# A nanobody against a DUF4224 domain-containing protein

The target is a DUF4224 domain-containing protein from Oxalobacteraceae: MSDLALSDQEVIDLTHYRRAAEQLRVLKEMGVPATRLHDNTVRVLRMHLIHPATMPAAPAPVRKSARK

The starting nanobody (VHH) is: QVQLVESGGGLVQAGGSLRLACIASGRTSSINIMAWFRQAPGKEREFVAAIFPSEGSTYYGESVKGRFTISRDNAKNTVYLQMNRLKPEDTAVYFCAALVFDIDSGGKPQRYTFWGQGTQVTVSS

Here is the predicted structure of the unmutated complex.
């Protein structure tokens, strides 16, 4: 079922960090749901990278020129 | 700054095949995920397939799994969608998307999505 969640290497490549605490910080700042597992790896579901707008109340990652 | 151009759409009989291509240009080294979405008239845009950079891992929407294959040619900055055993319900405008995760910009981590113009796929019964 590796097609449901990112591999550990993919999480490193995405976040540019090897340490779980930093990975979680970066993912949280981008509004990507993530869970630290007890083996100290970080689980990220592929669906949450593709459909961030379907998550409740996460910070919006979409950049736009918001001027009044 | 990523530009995406789709091609390969058209009219095909049910059961047939099409191959879509998406050519990326601009700051292509910053792209983390390439994906295909589709939108039928009166419906919301639906995820189809994605390909991830490091291991080339793929992820598919449930309705296309087993029939569609996403692949990448890094030398050409091109992503393909091979669509087999097409059904009338696959009729839609297909959009290529590039997802960029901006980690190292000195500010807060951000993500961006760039879209192509879309290519029409019509499957006749």
């Amino acid at each position: 079922m590796s097609d449901l969640a990112l591999s550990d290497q993919e999480v490193i490549d995405l976040t540019h960090y090897r340490r779980a605490a930093e990975q979680l910080r970066v993912l949280k700042e981008m509004g990507v749901p993530a869970t630290r597992l007890h083996d100290n790896t970080v689980r990220v579901l592929r669906m949450h990278l593709i459909h961030p707008a379907t998550m409740p109340a996460a910070p919006a990652p979409v950049r736009k020129s918001a001027r009044k | 700054q990523v530009q995406l151009v789709e091609s390969g759409g058209g009219l095909v009989q049910a059961g047939g095949s099409l191959r879509l291509a998406c050519i990326a240009s601009g700051r292509t080294s910053s792209i983390n995920i390439m994906a295909w979405f589709r939108q039928a008239p009166g419906k919301e845009r639906e995820f189809v397939a994605a390909i991830f950079p490091s291991e080339g891992s793929t992820y598919y929407g449930e309705s296309v799994k087993g029939r569609f294959t996403i692949s990448r040619d890094n030398a050409k900055n091109t992503v393909y969608l091979q669509m087999n055993r097409l059904k009338p319900e696959d009729t839609a405008v297909y959009f290529c998307a590039a997802l960029v995760f901006d980690i190292d910009s000195g500010g807060k981590p951000q993500r961006y999505t760039f879209w192509g113009q879309g290519t029409q796929v019509t499957v006749s019964s």

Residues are numbered sequentially along each chain, without an antibody numbering scheme. All structures and outcomes here are computed rather than measured, so every effect on binding is a prediction that no experiment has tested.

The site is largely helical. The target offers an acidic stretch around E10 and D13, and nonpolar side chains that include L6, L14, V26, M30, L49 and I50. The nanobody's CDR2 faces the acidic stretch and reaches R46, CDR3 lies across L14 and M30, and the framework covers I50. Each mutant is built from and compared with the current lead, the best design so far.

## Hydrogen bonds from CDR2 and CDR3

The first mutant, S54->Q in CDR2, ranks lower than the starting design. The binder's S54 hydrogen bonds to target D13, whereas with glutamine the complex cannot be placed reliably. Glutamine can also donate a hydrogen bond, but its longer side chain may overshoot a partner that serine reaches comfortably.

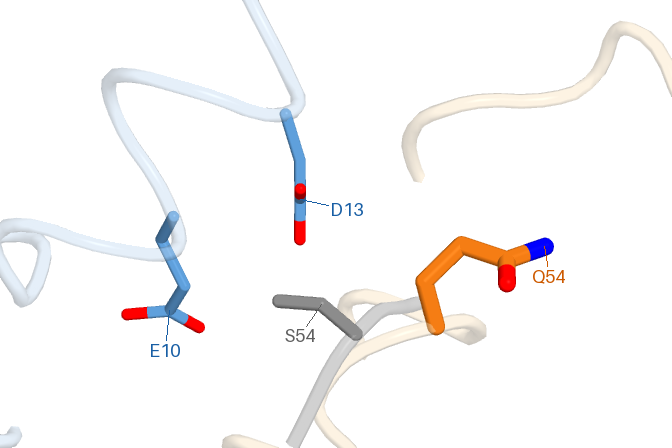
S54->Q is laid onto the earlier pose near target E10 and D13, with the old side chain in gray, the new one in orange and target residues in blue. In every panel, a dashed line is a polar contact in that particular model; the text follows the consensus of the predictions, so the two can differ.

With Q110->E + R111->P in CDR3, computed binding goes down sharply. The binder's Q110 only grazes target M30, but R111 hydrogen bonds to the backbone of target M30 and G31 and rests against P52. The mutant has no dependable pose. Proline cannot donate those bonds and restricts the loop's shape, which makes it a plausible cause, although the two swaps are not separated.

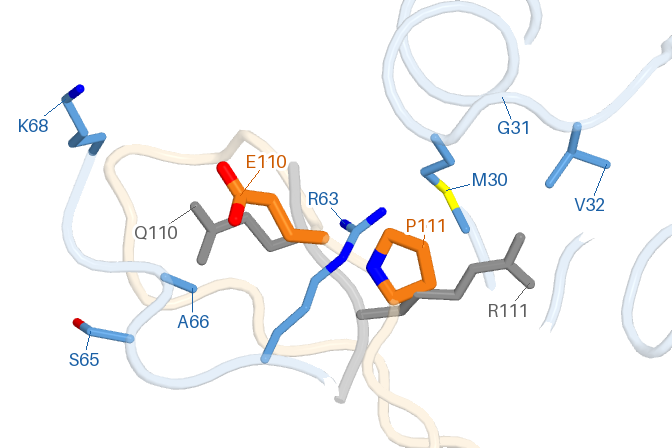
Q110->E + R111->P is shown with target residues including M30, G31 and V32.

S54->A also ranks lower. Alanine lacks the hydroxyl that bonds to target D13, and again no trustworthy pose emerges. Since a longer polar residue and a small nonpolar one both fall short, the position seems to need short reach and a hydrogen bond donor together.

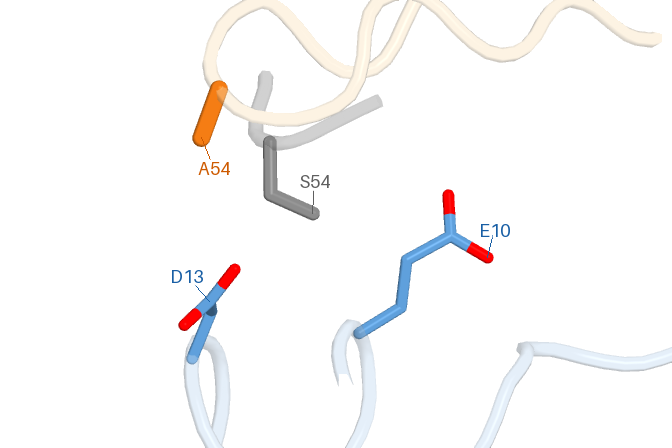
S54->A is laid onto the earlier pose beside target E10 and D13.

## The aromatic side chains and their neighbors

Computed binding goes down for Y59->E in CDR2. The binder's tyrosine lies against target R46 and M47, while glutamate keeps only R46 and forms no salt bridge with it. Framework F47 picks up target M47, but the binder's R111 loses its bond to the backbone of target G31. A broad ring may suit this surface better than a charge, even beside an arginine.

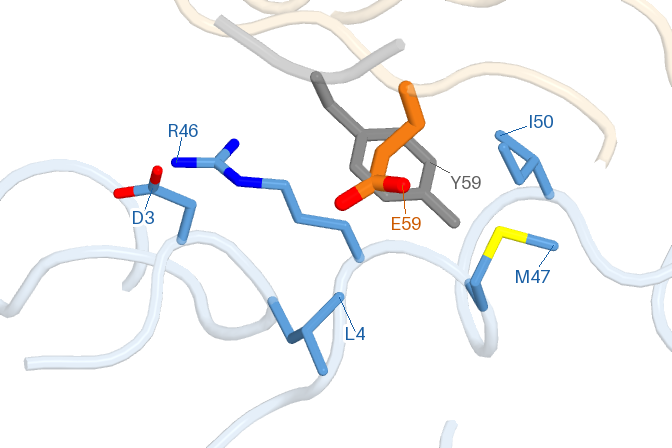
Y59->E is shown with target D3, L4, R46, M47 and I50.

The mutant F52->Y + F101->T ranks far lower. Before the swaps, F52 in CDR2 contacts target L6 and R46, and F101 in CDR3 sits among target L14, M30 and L49. Afterward, the model settles on no reliable arrangement. Threonine probably leaves much of that nonpolar patch uncovered, but the tyrosine may share the blame.

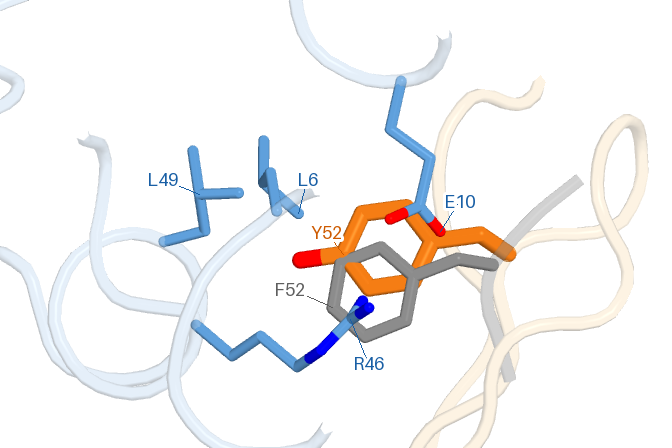
F52->Y is laid onto the earlier pose among target L6, E10, R46 and L49.

E55->Y + F101->Q likewise sends computed binding steeply down. The binder's E55, in CDR2, hydrogen bonds to target S7 but sits near the like charge of E10. Tyrosine removes that charge while glutamine replaces the ring at 101, and the resulting pose is too uncertain to read. Both mutants that put a polar, nonaromatic residue at 101 fare badly, suggesting that the ring matters, though each carries a second swap.

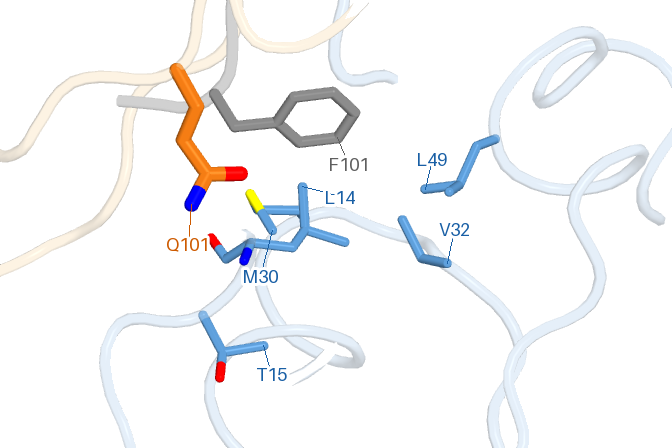
F101->Q is laid onto the earlier pose among target L14, T15, M30, V32 and L49.

For E55->Q + Y59->W, computed binding goes up, and this mutant becomes the current lead. Q55 gives up the bond to target S7, lies along Q9 and E10, and hydrogen bonds to D13. A neutral amide can donate to a carboxylate without the repulsion that glutamate would feel. W59 keeps contact with target R46 but not M47.

Nearby, the binder's F52 trades target R46 for E10 and L14, and framework K65 gains a salt bridge with target D3. This comparison alone cannot divide the credit between the swaps, and both are carried forward.

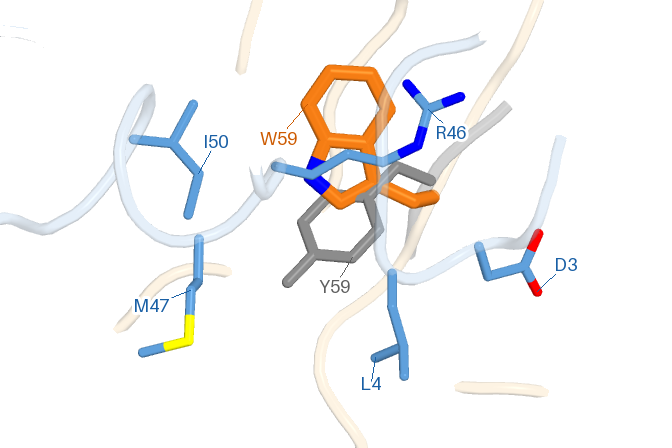
Y59->W is shown with target D3, L4, R46, M47 and I50.

## Along CDR3 and across to the acidic helix

T113->L in CDR3 ranks below the current lead. Either side chain touches target M55. The mutant adds contacts from the binder's I33 to target I50, from L99 to target L49, and from R111 to the backbone of target H48. These gains do not explain the decline, and they show that a longer contact list need not mean a better design.

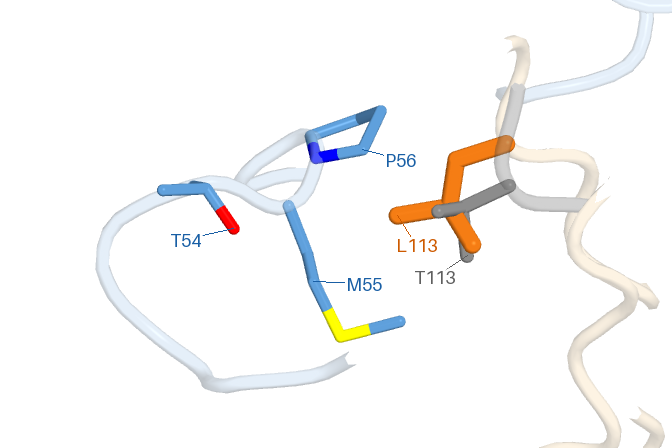
T113->L is shown beside target T54, M55 and P56.

Restoring the original CDR2 residue with Q55->E makes computed binding go down. Glutamate still lies along target Q9 and E10, but the hydrogen bond to D13 gives way to a close approach of like charges. Because W59 stays in place, this mutant isolates the advantage of glutamine over glutamate, most likely a matter of charge. The separate value of W59 remains unknown.

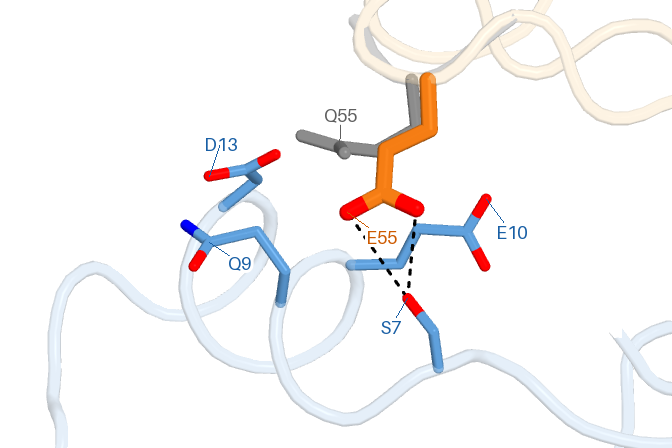
Q55->E is shown with target S7, Q9, E10 and D13.

Q110->R leaves the ranking about where it was, and the current lead keeps Q110. Arginine, like glutamine, just brushes target M30, while framework F37 loses its contact with target P52. With so little involvement in the interface, position 110 appears to offer a positive charge nothing useful to do.

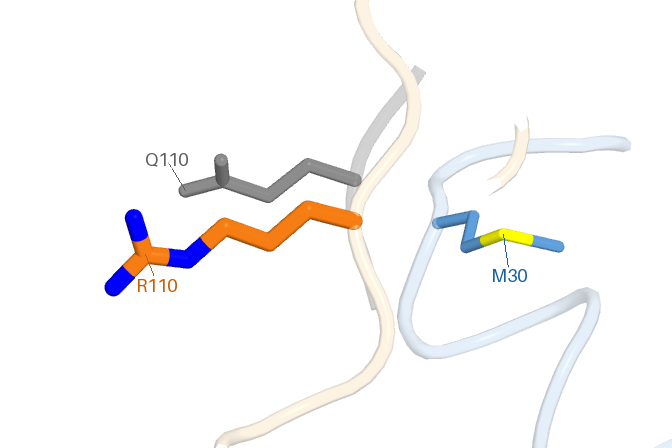
Q110->R is shown next to target M30.

Computed binding goes down a long way with L99->R in CDR3. The leucine rests against target M55, and the arginine mutant cannot be positioned with confidence. The surroundings, which include target L49 and I50, are mostly nonpolar, so a long, charged side chain is probably hard to accommodate. A residue with little direct contact can still have strict requirements.

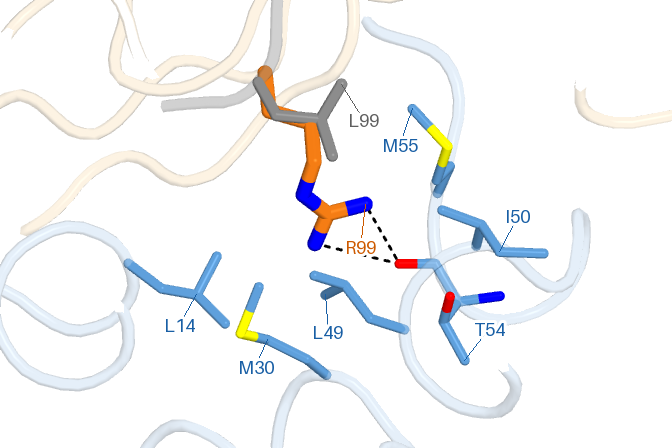
L99->R is shown with target L14, M30, L49, I50, T54 and M55.

F101->Y ranks about level with the current lead, so phenylalanine stays. Tyrosine preserves the contacts with target L14, M30 and L49. It also bonds through its backbone to target H16 and through its side chain to the backbone of L49. The binder's I103 moves from target M30 to V26, and R111 gains a bond to the backbone of target H48. The ring seems to be the essential feature, and the new bonds may only repay the cost of taking polar groups out of water.

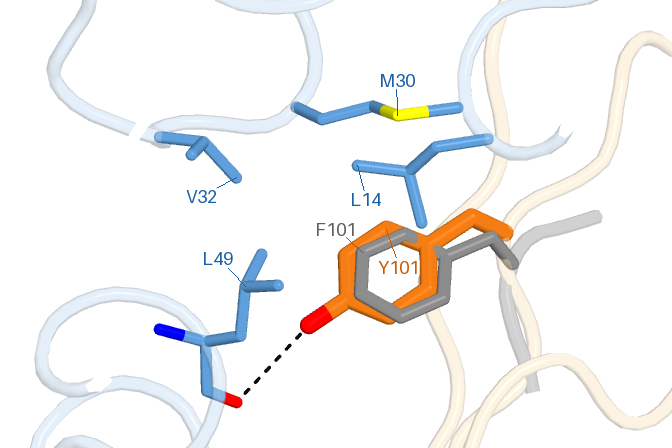
F101->Y is shown among target L14, M30, V32 and L49.

## Loop positions around the nonpolar patch

P53->F in CDR2 ranks higher and becomes the current lead. Neither residue makes a lasting contact with the target, and the only change at the interface is that the binder's I33 leaves target L49. The contacts therefore do not account for the gain. Replacing proline may let the loop adopt a more suitable shape, but that is conjecture.

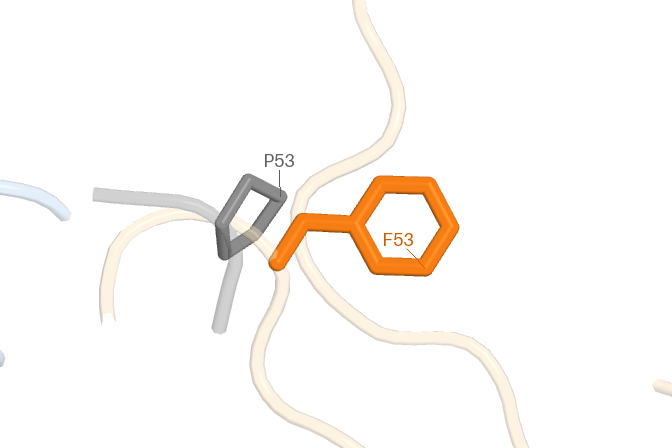
P53->F is shown with no target residue close enough to be drawn.

With N32->I in CDR1, computed binding goes down. Both side chains touch target L14, but the pose shifts. Framework R45 gains a bond to the backbone of target P56 and framework W115 contacts the same proline, while the binder's R111 loses its bond to the backbone of target G31. The branched isoleucine may disturb how the nanobody sits, even though it looks like a natural partner for leucine.

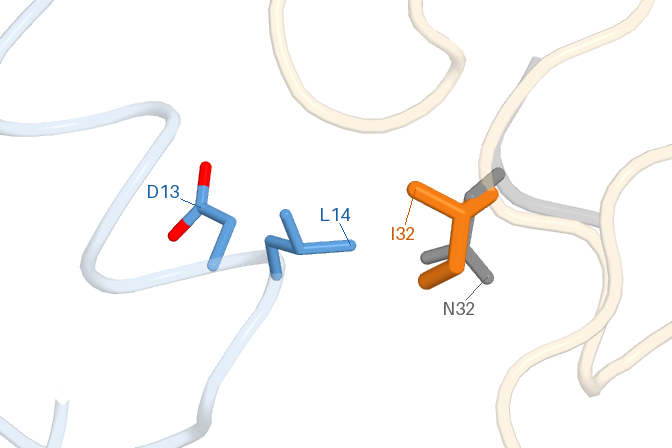
N32->I is shown beside target D13 and L14.

D102->T in CDR3 makes computed binding go up, and the swap joins the current lead. Aspartate has no steady partner on the target, and threonine only skims target M30. Here too the pose shifts: the binder's R111 exchanges its bond to the backbone of target G31 for one to the backbone of L49, and I103 leaves target M30. The benefit may come from reseating the loop or from removing a charge near a nonpolar surface.

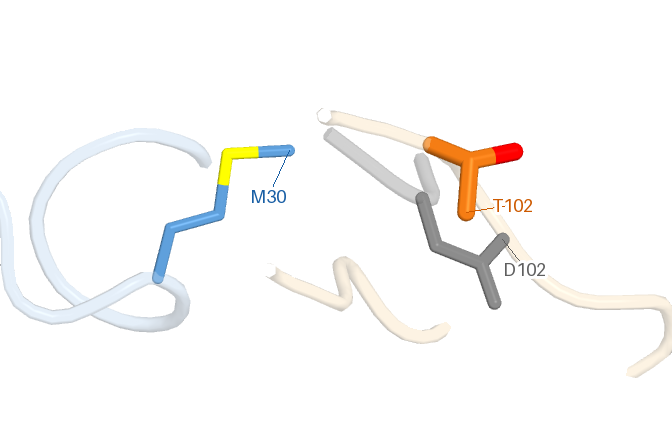
D102->T is shown near target M30, with the old binder laid onto the new pose.

F52->Y, now made alone, ranks lower. The binder's phenylalanine contacts target L6, E10 and L14. Tyrosine keeps L6 but otherwise faces R46 and L49, hydrogen bonding to the backbone of R46. The binder's Q55 switches its bond from target D13 to S7, S54 gains target E10 and W59 gains target D3, while N32 loses target L14 and R111 loses target M30. The hydroxyl appears to draw the ring into a less favorable position, so a swap tolerated at 101 is costly at 52.

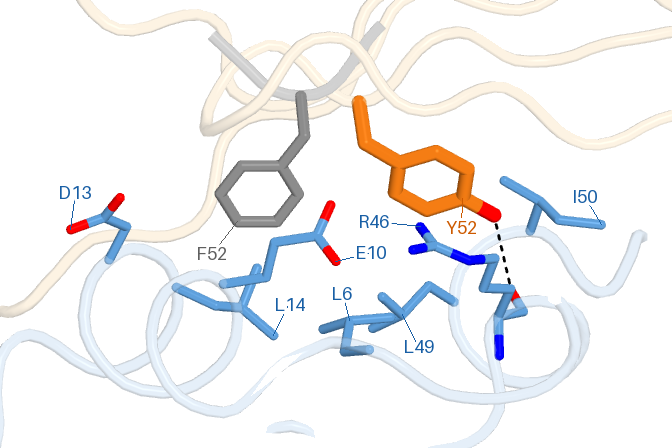
F52->Y is shown with target L6, E10, D13, L14, R46, L49 and I50.

## The complete interface

The best design overall carries P53->F + E55->Q + Y59->W + D102->T. It ranks far higher than the starting nanobody, and its interface is predicted with confidence.

Its sequence is: QVQLVESGGGLVQAGGSLRLACIASGRTSSINIMAWFRQAPGKEREFVAAIFFSQGSTWYGESVKGRFTISRDNAKNTVYLQMNRLKPEDTAVYFCAALVFTIDSGGKPQRYTFWGQGTQVTVSS

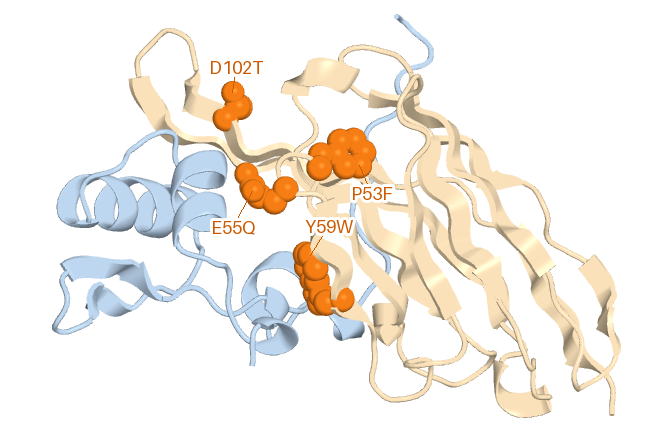
The whole final complex is shown with the target in pale blue, the binder in pale orange and the side chains that differ from the start as orange spheres.

## What the target wants from a binder

The predictions favor aromatic cover for the target's nonpolar surface. Binder position 101 suits phenylalanine or tyrosine against target L14, M30 and L49, while position 52 prefers phenylalanine against target L6 and L14. Position 59 carries a broad ring beside target R46, and L99 is better left nonpolar. Framework F37, F47 and W115 cover target I50 and M55, and CDR3 residues I103 and P109 cover target V26, although none of these positions is varied here.

At target E10 and D13, the models favor neutral hydrogen bond donors: serine at binder position 54 and glutamine at 55, alongside S57. The binder's R111 bonds to target backbone, and K65 pairs with target D3. Phenylalanine at 53 and threonine at 102 improve predicted binding, probably indirectly.

The predictions argue against glutamate at binder positions 55 and 59, arginine at 99, alanine or glutamine at 54, tyrosine at 52, isoleucine at 32 and leucine at 113. Losing the ring at 101 or putting proline at 111 also looks risky, though that evidence comes only from paired swaps.